# Shaping a nanobody against nucleoid-associated protein EDD63_11164

The target, nucleoid-associated protein EDD63_11164 from Erysipelotrichaceae: MDLNALMKQAQKMQKDMAKQENELKEKQYVSSVGGGVVEITMNGAFEVVSVFIKDEVLDQDNQGMIEELVQMAMNDVLKQATEEKEAAMASLTGGMKIPGM

The starting nanobody (VHH): QVQLQESGGGLVQAGGSLRLSCAASGRTDSIFLYGWYRQAPGKEREFVATITNGGATNYADSVKGRFTISRDNAKNTVYLQMNSLKPEDTAVYYCAANSPDDVSVVVGDEEAFNYWGQGTQVTVSS

This is the structural model for those sequences.
């Protein structure tokens, strides 16, 4: 492979990385906790897309339970989005190695 | 166990519309993600759309603005309204649902889904 081919390969990799980053930002992650009582959807740009709470539990006696489930669902979607972003970026860059390292 | 049954497929002229239905039965009370996938002959199955129990939707770029996913929780039924159909939309369309045991999933990822229907054929003629 000559130096011109290596330069064109690097340019393609940069374009592929930008496309991958945009696709990651649009991916969505959803967590449903408490048997469906709380559901949170988040995208790869770390924006909350939706929050759902079952109307059957909307009672002040349930406030503590709802708050715990929201915390759990939020932490779950944040963890999943973070891990997917890290895994995708590590795979694409190879950590200065051939992919898979 | 969850069972999914699609209906509403058929033959339609380009530019036409179809509405697919997916009836869910069994242990559906803990299902929080439904999706539509499609598979054209000789191609891999591809993502079309998803909807959460709370109504958040996600679409493949190729169908945005033309397809609308919706659900009726009381009937345990998911719909796919397909407008402005093109010949490239010709495929078998599958309804999919996550496991009742799941607590989080990646939306649009085929591995998020444990239950699949038998599929319904959509054919769009030129």
């Amino acid at each position: 492979m000559d130096l011109n081919a290596l330069m064109k390969q690097a340019q393609k990799m940069q374009k592929d990385m930008a496309k991958q980053e945009n696709e990651l930002k649009e991916k969505q992650y959803v967590s449903s906790v408490g048997g469906g009582v709380v559901e949170i959807t988040m995208n790869g740009a770390f924006e909350v897309v939706s929050v759902f709470i079952k109307d059957e539990v909307l009672d002040q006696d349930n406030q503590g339970m709802i708050e715990e489930l929201v915390q759990m669902a939020m932490n779950d979607v944040l963890k999943q989005a973070t891990e997917e972003k890290e895994a995708a970026m590590a795979s694409l860059t190879g950590g200065m190695k051939i992919p898979g390292m | 166990q969850v069972q999914l049954q699609e209906s509403g497929g058929g033959l339609v002229q380009a530019g036409g519309s179809l509405r697919l239905s997916c009836a869910a039965s069994g242990r559906t009370d803990s299902i929080f993600l439904y999706g539509w996938y499609r598979q054209a002959p000789g191609k891999e199955r591809e993502f079309v759309a998803t909807i959460t129990n709370g109504g958040a939707t996600n679409y493949a770029d190729s169908v945005k603005g033309r397809f609308t996913i919706s659900r009726d929780n009381a009937k345990n039924t998911v719909y796919l309204q397909m407008n402005s159909l093109k010949p490239e939309d010709t495929a078998v369309y599958y309804c999919a649902a996550n496991s009742p045991d799941d607590v989080s999933v990646v939306v649009g990822d085929e591995e998020a889904f444990n239950y699949w229907g038998q599929g319904t054929q959509v054919t769009v003629s030129s």

The site on the target includes a strand from Gln28 to Val33, flanked by loop residues Lys27 and Gly34 to Gly36. The target's other strands contribute Glu39, Thr41 and Phe52, and its helical surface offers Met72, Asp76, Val77, Gln80 and Glu84. At the start, the binder's CDR3 loop pairs backbone to backbone with the first of these strands, CDR1 rests against it, and CDR2 reaches target Glu39.

All structures and binding outcomes here are computed, not measured. Numbering runs sequentially along each chain, without an antibody scheme, and every swap is in the binder. Each trial is compared with the baseline, the best design so far.

## The target strand and its flanks

What happens with histidine in place of Asn53 in CDR2, plus aspartate in place of Val105 and threonine in place of Val107 in CDR3?

Computed binding goes down sharply. In the baseline, the backbones of these residues hydrogen-bond to target Glu39, Val30 and Gln28, respectively. The variant cannot be placed reliably, so it is only an inference that polar replacements for the valines unsettle the strand pairing.

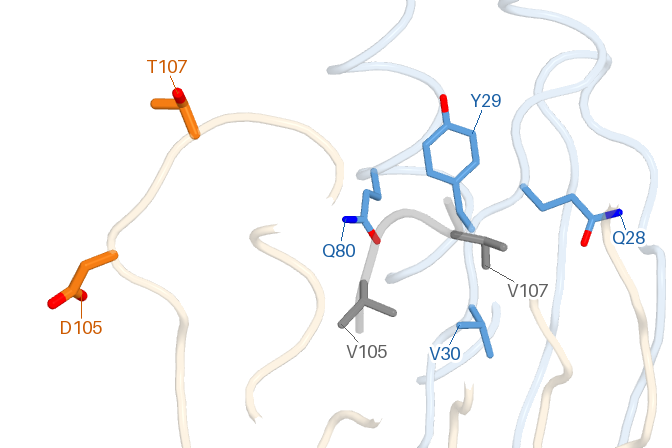
Threonine in place of Val107 and aspartate in place of Val105, overlaid on the baseline pose, with old side chains gray, new ones orange, and target Gln28, Tyr29, Val30 and Gln80 blue. These views use one predicted model apiece and draw its polar contacts as dashes; only those that persist from model to model count as bonds in the text.

How does the binder fare with tyrosine in place of Phe32 in CDR1, plus proline in place of Ser104 and serine in place of Asp109 in CDR3?

It ranks worse. Binder Phe32 normally lies against target Val30 and Ser32, and Ser104 against target Ser31. No dependable pose emerges, though proline could plausibly distort the paired strand.

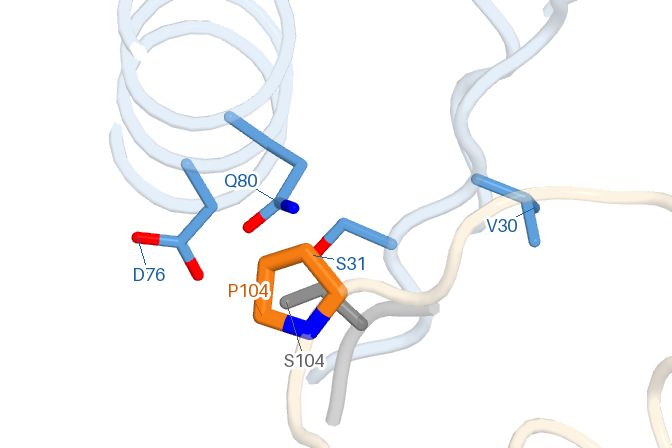
Proline in place of Ser104, with target Val30, Ser31, Asp76 and Gln80.

What about glycine in place of Thr52, glutamate in place of Asp102 and glycine in place of Ser104?

These swaps are expected to hurt. The glycines remove side chains that meet target Val30 and Glu39 (from 52) and target Ser31 (from 104). That may be the cost, but the new pose is uncertain.

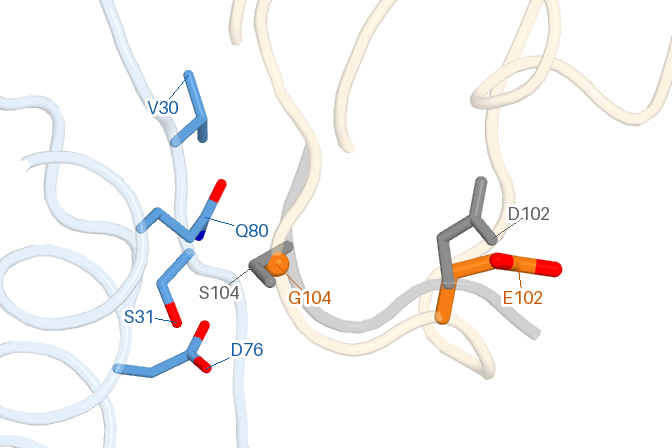
Glycine in place of Ser104 and glutamate in place of Asp102, with target Ser31, Asp76 and Gln80.

What follows from glutamate in place of Thr52, methionine in place of Thr57 and asparagine in place of Ser104?

Computed binding goes down, again without a trustworthy pose. Binder Thr52 hydrogen-bonds to target Glu39, so a glutamate here might trade that bond for repulsion.

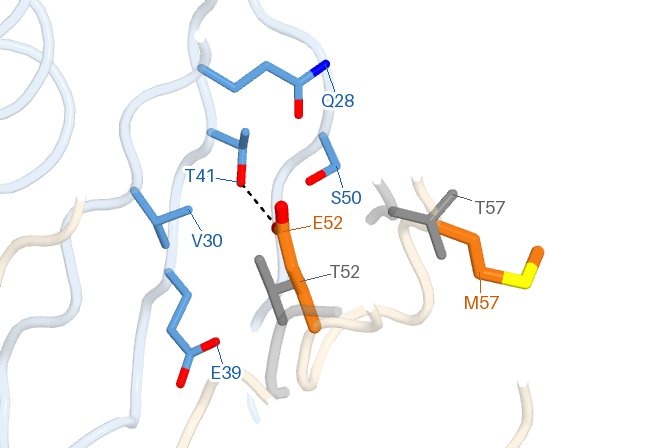
Glutamate in place of Thr52 and methionine in place of Thr57, with target Gln28, Val30, Glu39 and Thr41.

How do alanine in place of Ser104, alanine in place of Val106 and aspartate in place of Gly108 compare?

The design ranks better and becomes the baseline. Binder Ala104 keeps the contact with target Ser31 and adds the target's helical Asp76 and Gln80. Ala106 stays on target Tyr29 but lets go of target Gln80 and Glu84, while Asp108 forms a new salt bridge with target Lys27. Small side chains may let CDR3 settle closer, though no single swap can be credited.

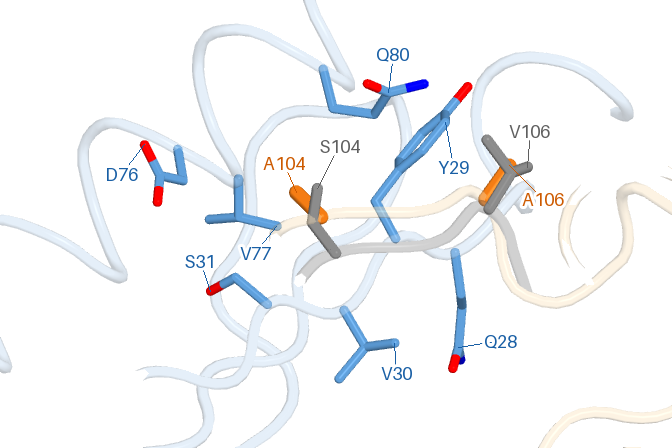
Alanine in place of both Ser104 and Val106, with target Tyr29, Ser31, Asp76, Val77 and Gln80.

## Around target Glu39 and the glycine loop

What comes of glycine in place of Ser30, glutamine in place of Thr52 and histidine in place of Asp102?

The set is predicted to be damaging. Binder Gln52 adds a hydrogen bond to target Thr41, but His102 only grazes the target and Gly30 makes no lasting contact. Ala56, Asn58 and Val107 lose packing against target Thr41, Gln28 and Tyr29, which may outweigh the gain.

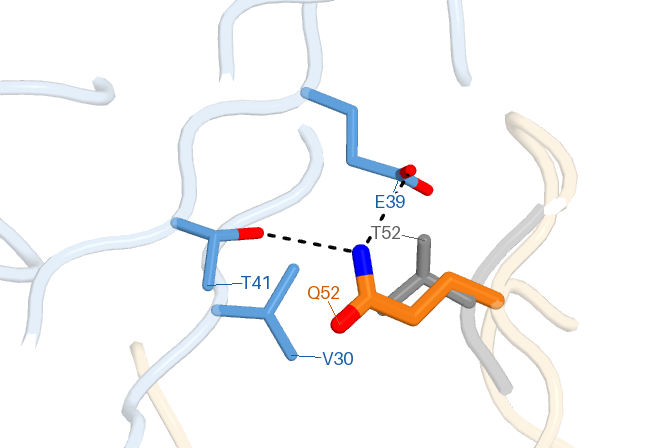
Glutamine in place of Thr52, with target Val30, Glu39 and Thr41.

And glutamine in place of Thr52 and histidine in place of Asp102, together with glycine in place of Pro100?

Computed binding goes up, and all three swaps carry forward. Binder Gln52 hydrogen-bonds to target Glu39 and Thr41. His102 now pairs with the backbone of target Ser32, lies against target Val33 and Met72, and hydrogen-bonds to target Asp76. Binder Asp101 also engages target Val33, Gly34 and Gly35. The previous trial shares two of these swaps, suggesting that replacing the rigid proline lets the loop reach the surface, although position 30 also differs.

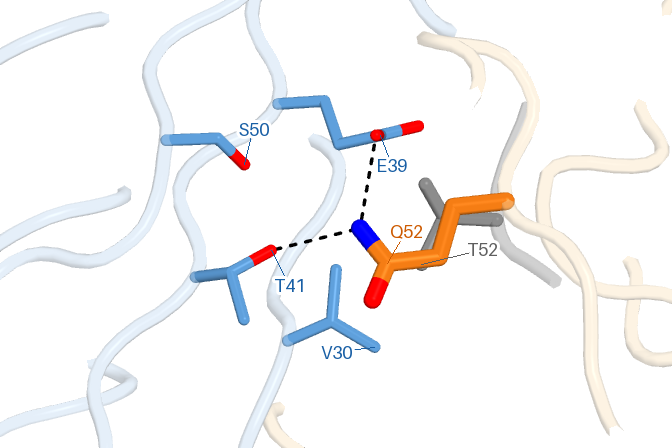
Glutamine in place of Thr52, with target Val30, Glu39, Thr41 and Ser50.

What is the effect of methionine in place of Gly54, threonine in place of Ala104 and methionine in place of Ala106?

This variant ranks worse. Each larger residue finds something new: Met54 meets target Phe52, Thr104 hydrogen-bonds to target Ser31, and Met106 reaches target Lys27. Yet the backbone bonds from binder positions 53 and 54 to target Glu39 disappear, perhaps because the bulk displaces CDR2.

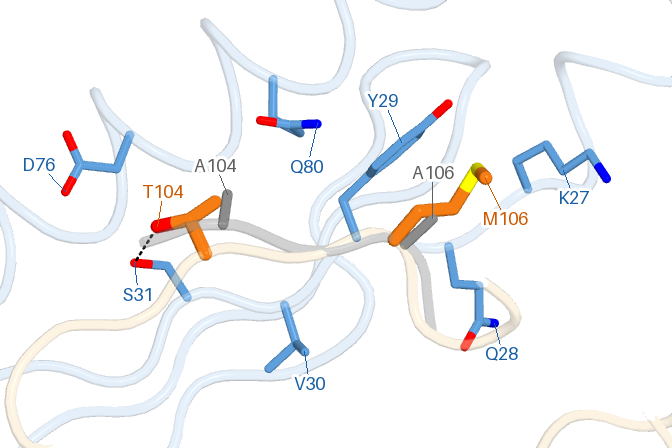
Threonine in place of Ala104 and methionine in place of Ala106, with target Lys27, Tyr29, Ser31, Asp76 and Gln80.

Where do threonine in place of Gln52, alanine in place of Gly100 and aspartate in place of His102 lead?

They are expected to hurt. Binder Asp102 still pairs with target Ser32 and adds a bond to target Gly34, but lacks histidine's contacts with target Val33, Met72 and Asp76. Asp101 also slips off target Val33. A less flexible loop, or negative charge near target Asp76, could be responsible.

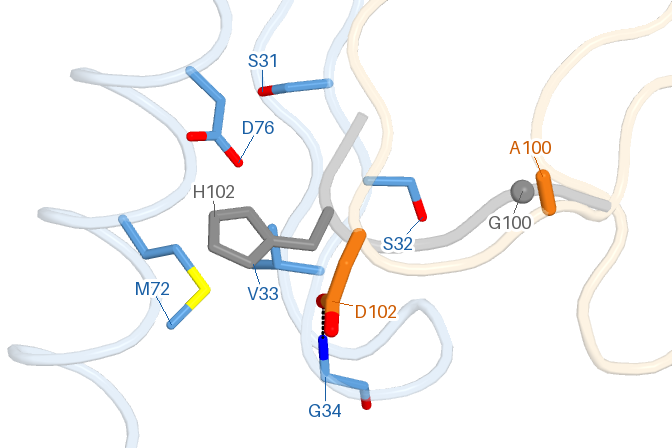
Aspartate in place of His102 and alanine in place of Gly100, with target Ser32, Val33, Gly34, Met72 and Asp76.

## CDR2 and the surface around target Tyr29

What happens with tryptophan in place of Gly54, methionine in place of Val103 and tyrosine in place of Ala106?

Computed binding falls steeply. Binder Trp54 contacts target Glu39 and Phe52, Tyr106 extends to target Lys27, and Met103 stays as peripheral as valine. Asn53 again loses its backbone bond to target Glu39, consistent with a CDR2 turn that prefers glycine at 54.

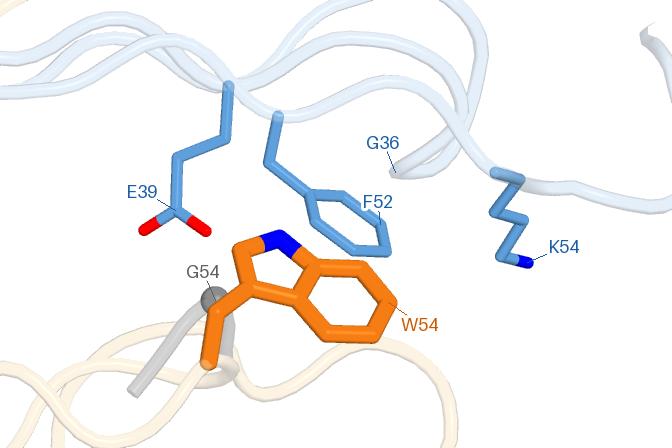
Tryptophan in place of Gly54, with the target's Gly36, Glu39, Phe52 and Lys54.

How does the design respond to arginine in place of Asn53, lysine in place of Gly54 and lysine in place of His102?

It ranks far worse. Binder Arg53 gains a salt bridge with target Glu39, but the baseline's hydrogen bonds to that residue from positions 52 to 54 are gone. Lys102 keeps the backbone pairing while losing target Val33, Met72 and Asp76. Complementary charge seems a poor substitute for fit.

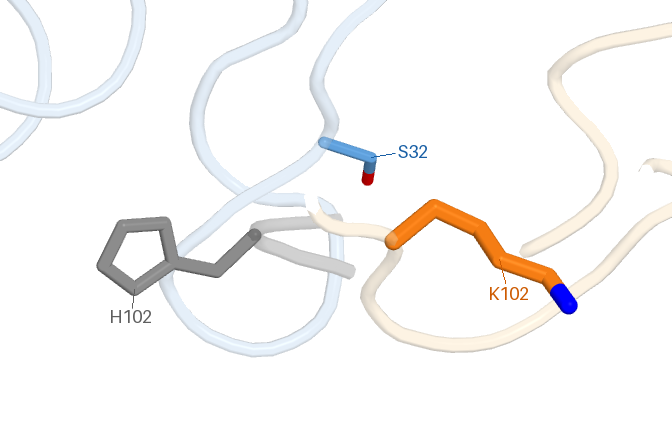
Lysine in place of His102, with target Ser32 and the earlier binder overlaid on the new pose.

What about lysine in place of Gln52, tryptophan in place of Ala106 and tyrosine in place of Asp108?

The combination is predicted to be severely damaging. Despite its charge, binder Lys52 loses the hydrogen bond to target Glu39. Tyr108 gives up a faint contact with target Lys27, while Trp106 spreads over target Lys27 and Tyr29, where it may be too bulky.

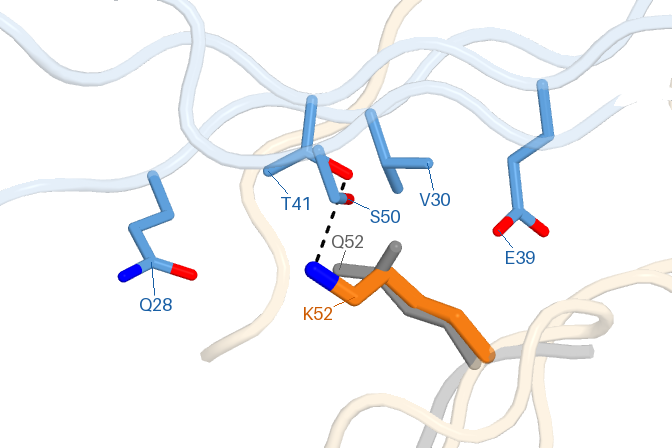
Lysine in place of Gln52, with target Val30, Glu39 and Thr41.

What results from tryptophan in place of Phe32, serine in place of Gln52 and valine in place of Ala106?

Computed binding goes down a long way. Binder Trp32 adds contact with target Ser31, and Val106 with target Glu84. The short Ser52 holds target Glu39 but no longer reaches target Val30 or Thr41, which may explain part of the loss.

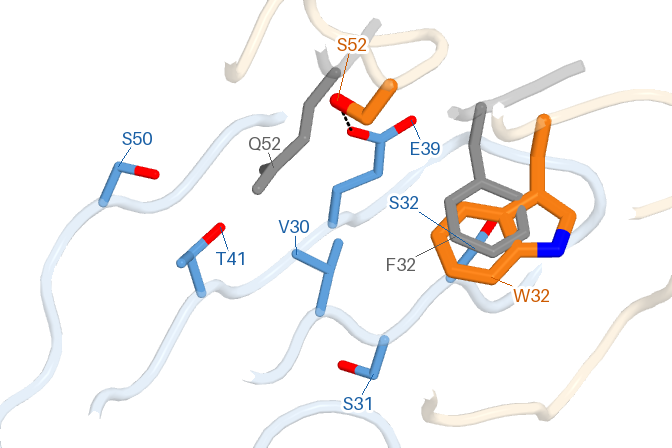
Tryptophan in place of Phe32 and serine in place of Gln52, with target Val30, Ser31, Ser32, Glu39 and Thr41.

How do threonine in place of Gln52, asparagine in place of His102 and serine in place of Ala106 fare?

They are predicted to be tolerated, ranking about level, and the baseline stays. Binder Thr52 holds target Val30 and Glu39, Asn102 bonds to the backbone of target Ser32 and Gly34, and Ser106 still meets target Tyr29. Gln52 and His102 thus appear replaceable here, where Gly100 remains, 102 is uncharged and 106 is small.

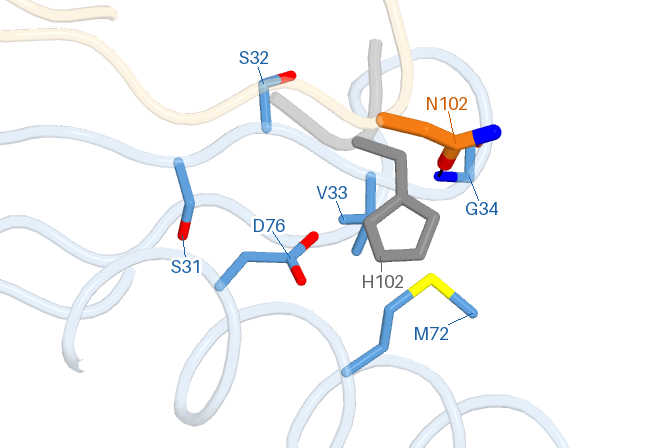
Asparagine in place of His102, with target Ser32, Val33, Gly34, Met72 and Asp76.

## CDR1 and the length of CDR3

What follows from glycine in place of Ser30 in CDR1, with serine in place of Ala112 and tyrosine in place of Phe113 in CDR3?

These swaps are expected to help, and they join the baseline. None of the positions contacts the target steadily, before or after, so the effect is presumably indirect. Binder Leu33 now meets target Val30, Val103 pairs with target Ser32, and Ala104 regains target Ser31. Other contacts lapse, including the bond from Gln52 to target Glu39, leaving no clear explanation.

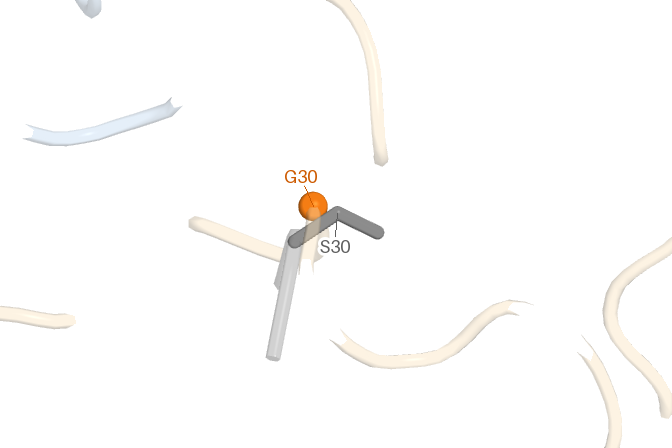
Glycine in place of Ser30, with no target residue near enough to draw.

What do serine in place of Phe32, asparagine in place of Val103 and tryptophan in place of Val105 do?

The design ranks much worse. The binder's new serine cannot reproduce the ring's packing against target Val30 and Ser32, and Asn103 exchanges pairing with target Ser32 for a bond to target Ser31. Trp105 keeps its backbone bond. Lost aromatic packing and disturbed pairing are both plausible causes.

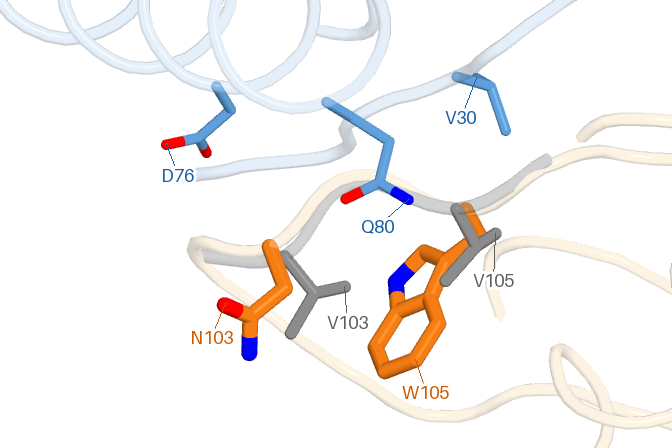
Asparagine in place of Val103 and tryptophan in place of Val105, with target Val30, Asp76 and Gln80.

What if three starting residues return: threonine in place of Gln52, aspartate in place of His102 and valine in place of Ala106?

Computed binding drops sharply. Binder Thr52 recovers target Glu39, and Val106 target Gln80 and Glu84. However, Asp102 loses target Met72 and Asp76, and the baseline's salt bridge from Asp109 to target Lys27 breaks. Since Thr52 appears in the tolerated variant, the other two swaps are likelier culprits.

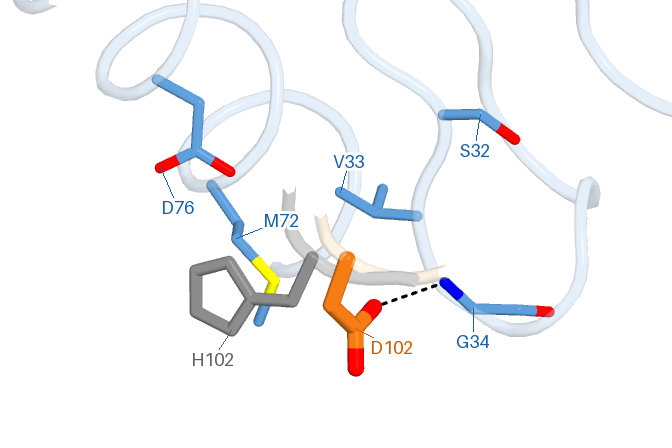
Aspartate in place of His102, with target Ser32, Gly34, Met72 and Asp76.

How about asparagine in place of His102, glycine in place of Ala104 and glutamine in place of Val107?

This set is expected to hurt badly. Binder Gln107 preserves valine's contacts, but Asn102 and Gly104 merely brush the surface, and positions 102 and 103 both stop pairing with target Ser32. Because Asn102 is tolerated in other company, losing the methyl group at 104 may be what loosens this stretch.

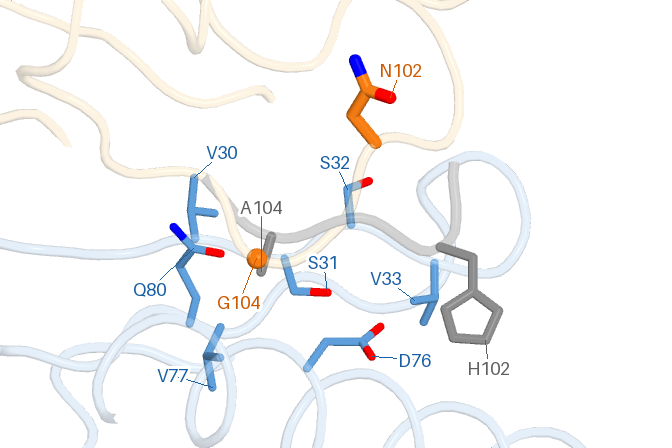
Glycine in place of Ala104 and asparagine in place of His102, with target Ser31, Ser32, Asp76 and Gln80.

What comes of tyrosine in place of Phe32, proline in place of Leu33 and isoleucine in place of Val105?

The variant ranks far worse. All three new residues contact target Val30, but Gln52 loses its bond to target Thr41, Val103 its pairing with target Ser32, and Ala104 its contact with target Ser31. Proline or the extra bulk may shift the neighbouring loops.

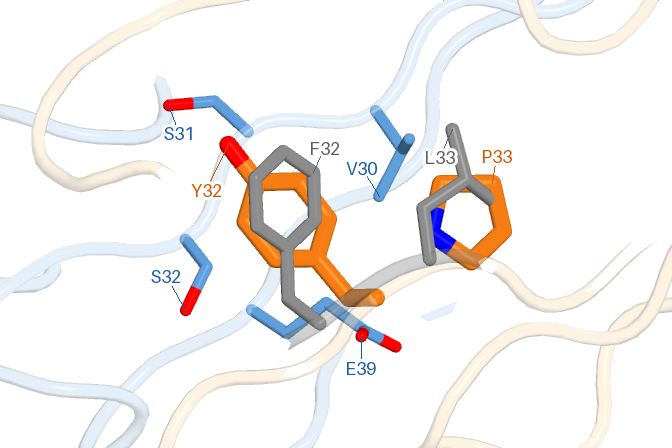
Tyrosine in place of Phe32 and proline in place of Leu33, with target Val30, Ser31, Ser32 and Glu39.

## The whole interface

The best design overall: QVQLQESGGGLVQAGGSLRLSCAASGRTDGIFLYGWYRQAPGKEREFVATIQNGGATNYADSVKGRFTISRDNAKNTVYLQMNSLKPEDTAVYYCAANSGDHVAVAVDDEESYNYWGQGTQVTVSS

It carries Gly30, Gln52, Gly100, His102, Ala104, Ala106, Asp108, Ser112 and Tyr113. Its computed binding is far better than that of the starting design, and its interface is predicted with moderate confidence.

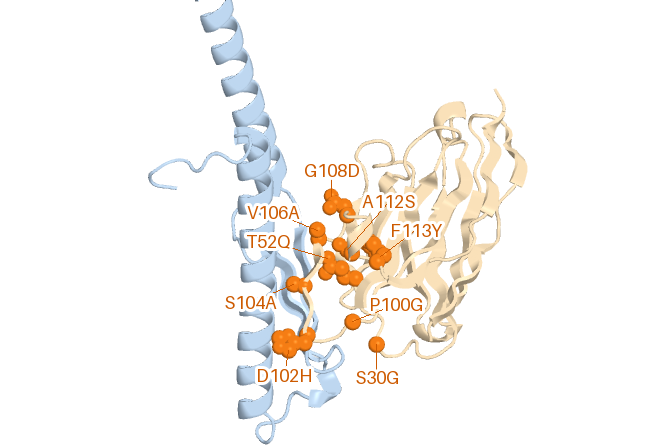
The whole complex, with the target pale blue, the binder pale orange and side chains that differ from the start as orange spheres.

Because the swaps come in groups, preferences at single positions are inferences. The predictions favor a CDR3 that lies along the target strand, with binder positions 102, 103, 105 and 107 bonding to the backbone of target Ser32, Val30 and Gln28. Strand-friendly valines suit 103, 105 and 107. Between them, small side chains fare best: alanine at 104, facing the helix, and alanine or serine at 106, against target Tyr29. Glycine at 100 appears to bring Asp101 to the target's glycine loop and His102 to target Met72 and Asp76, with asparagine a possible alternative at 102.

Outside CDR3, the predictions favor binder Phe32 and Leu33 over target Val30, glutamine or threonine at 52, and Asn53 and Gly54 presenting their backbone to target Glu39. They disfavor bulk at 54 or 106, aspartate or lysine at 102, charge at 52, glycine or proline at 104, and added side-chain contacts that come at the expense of backbone hydrogen bonds.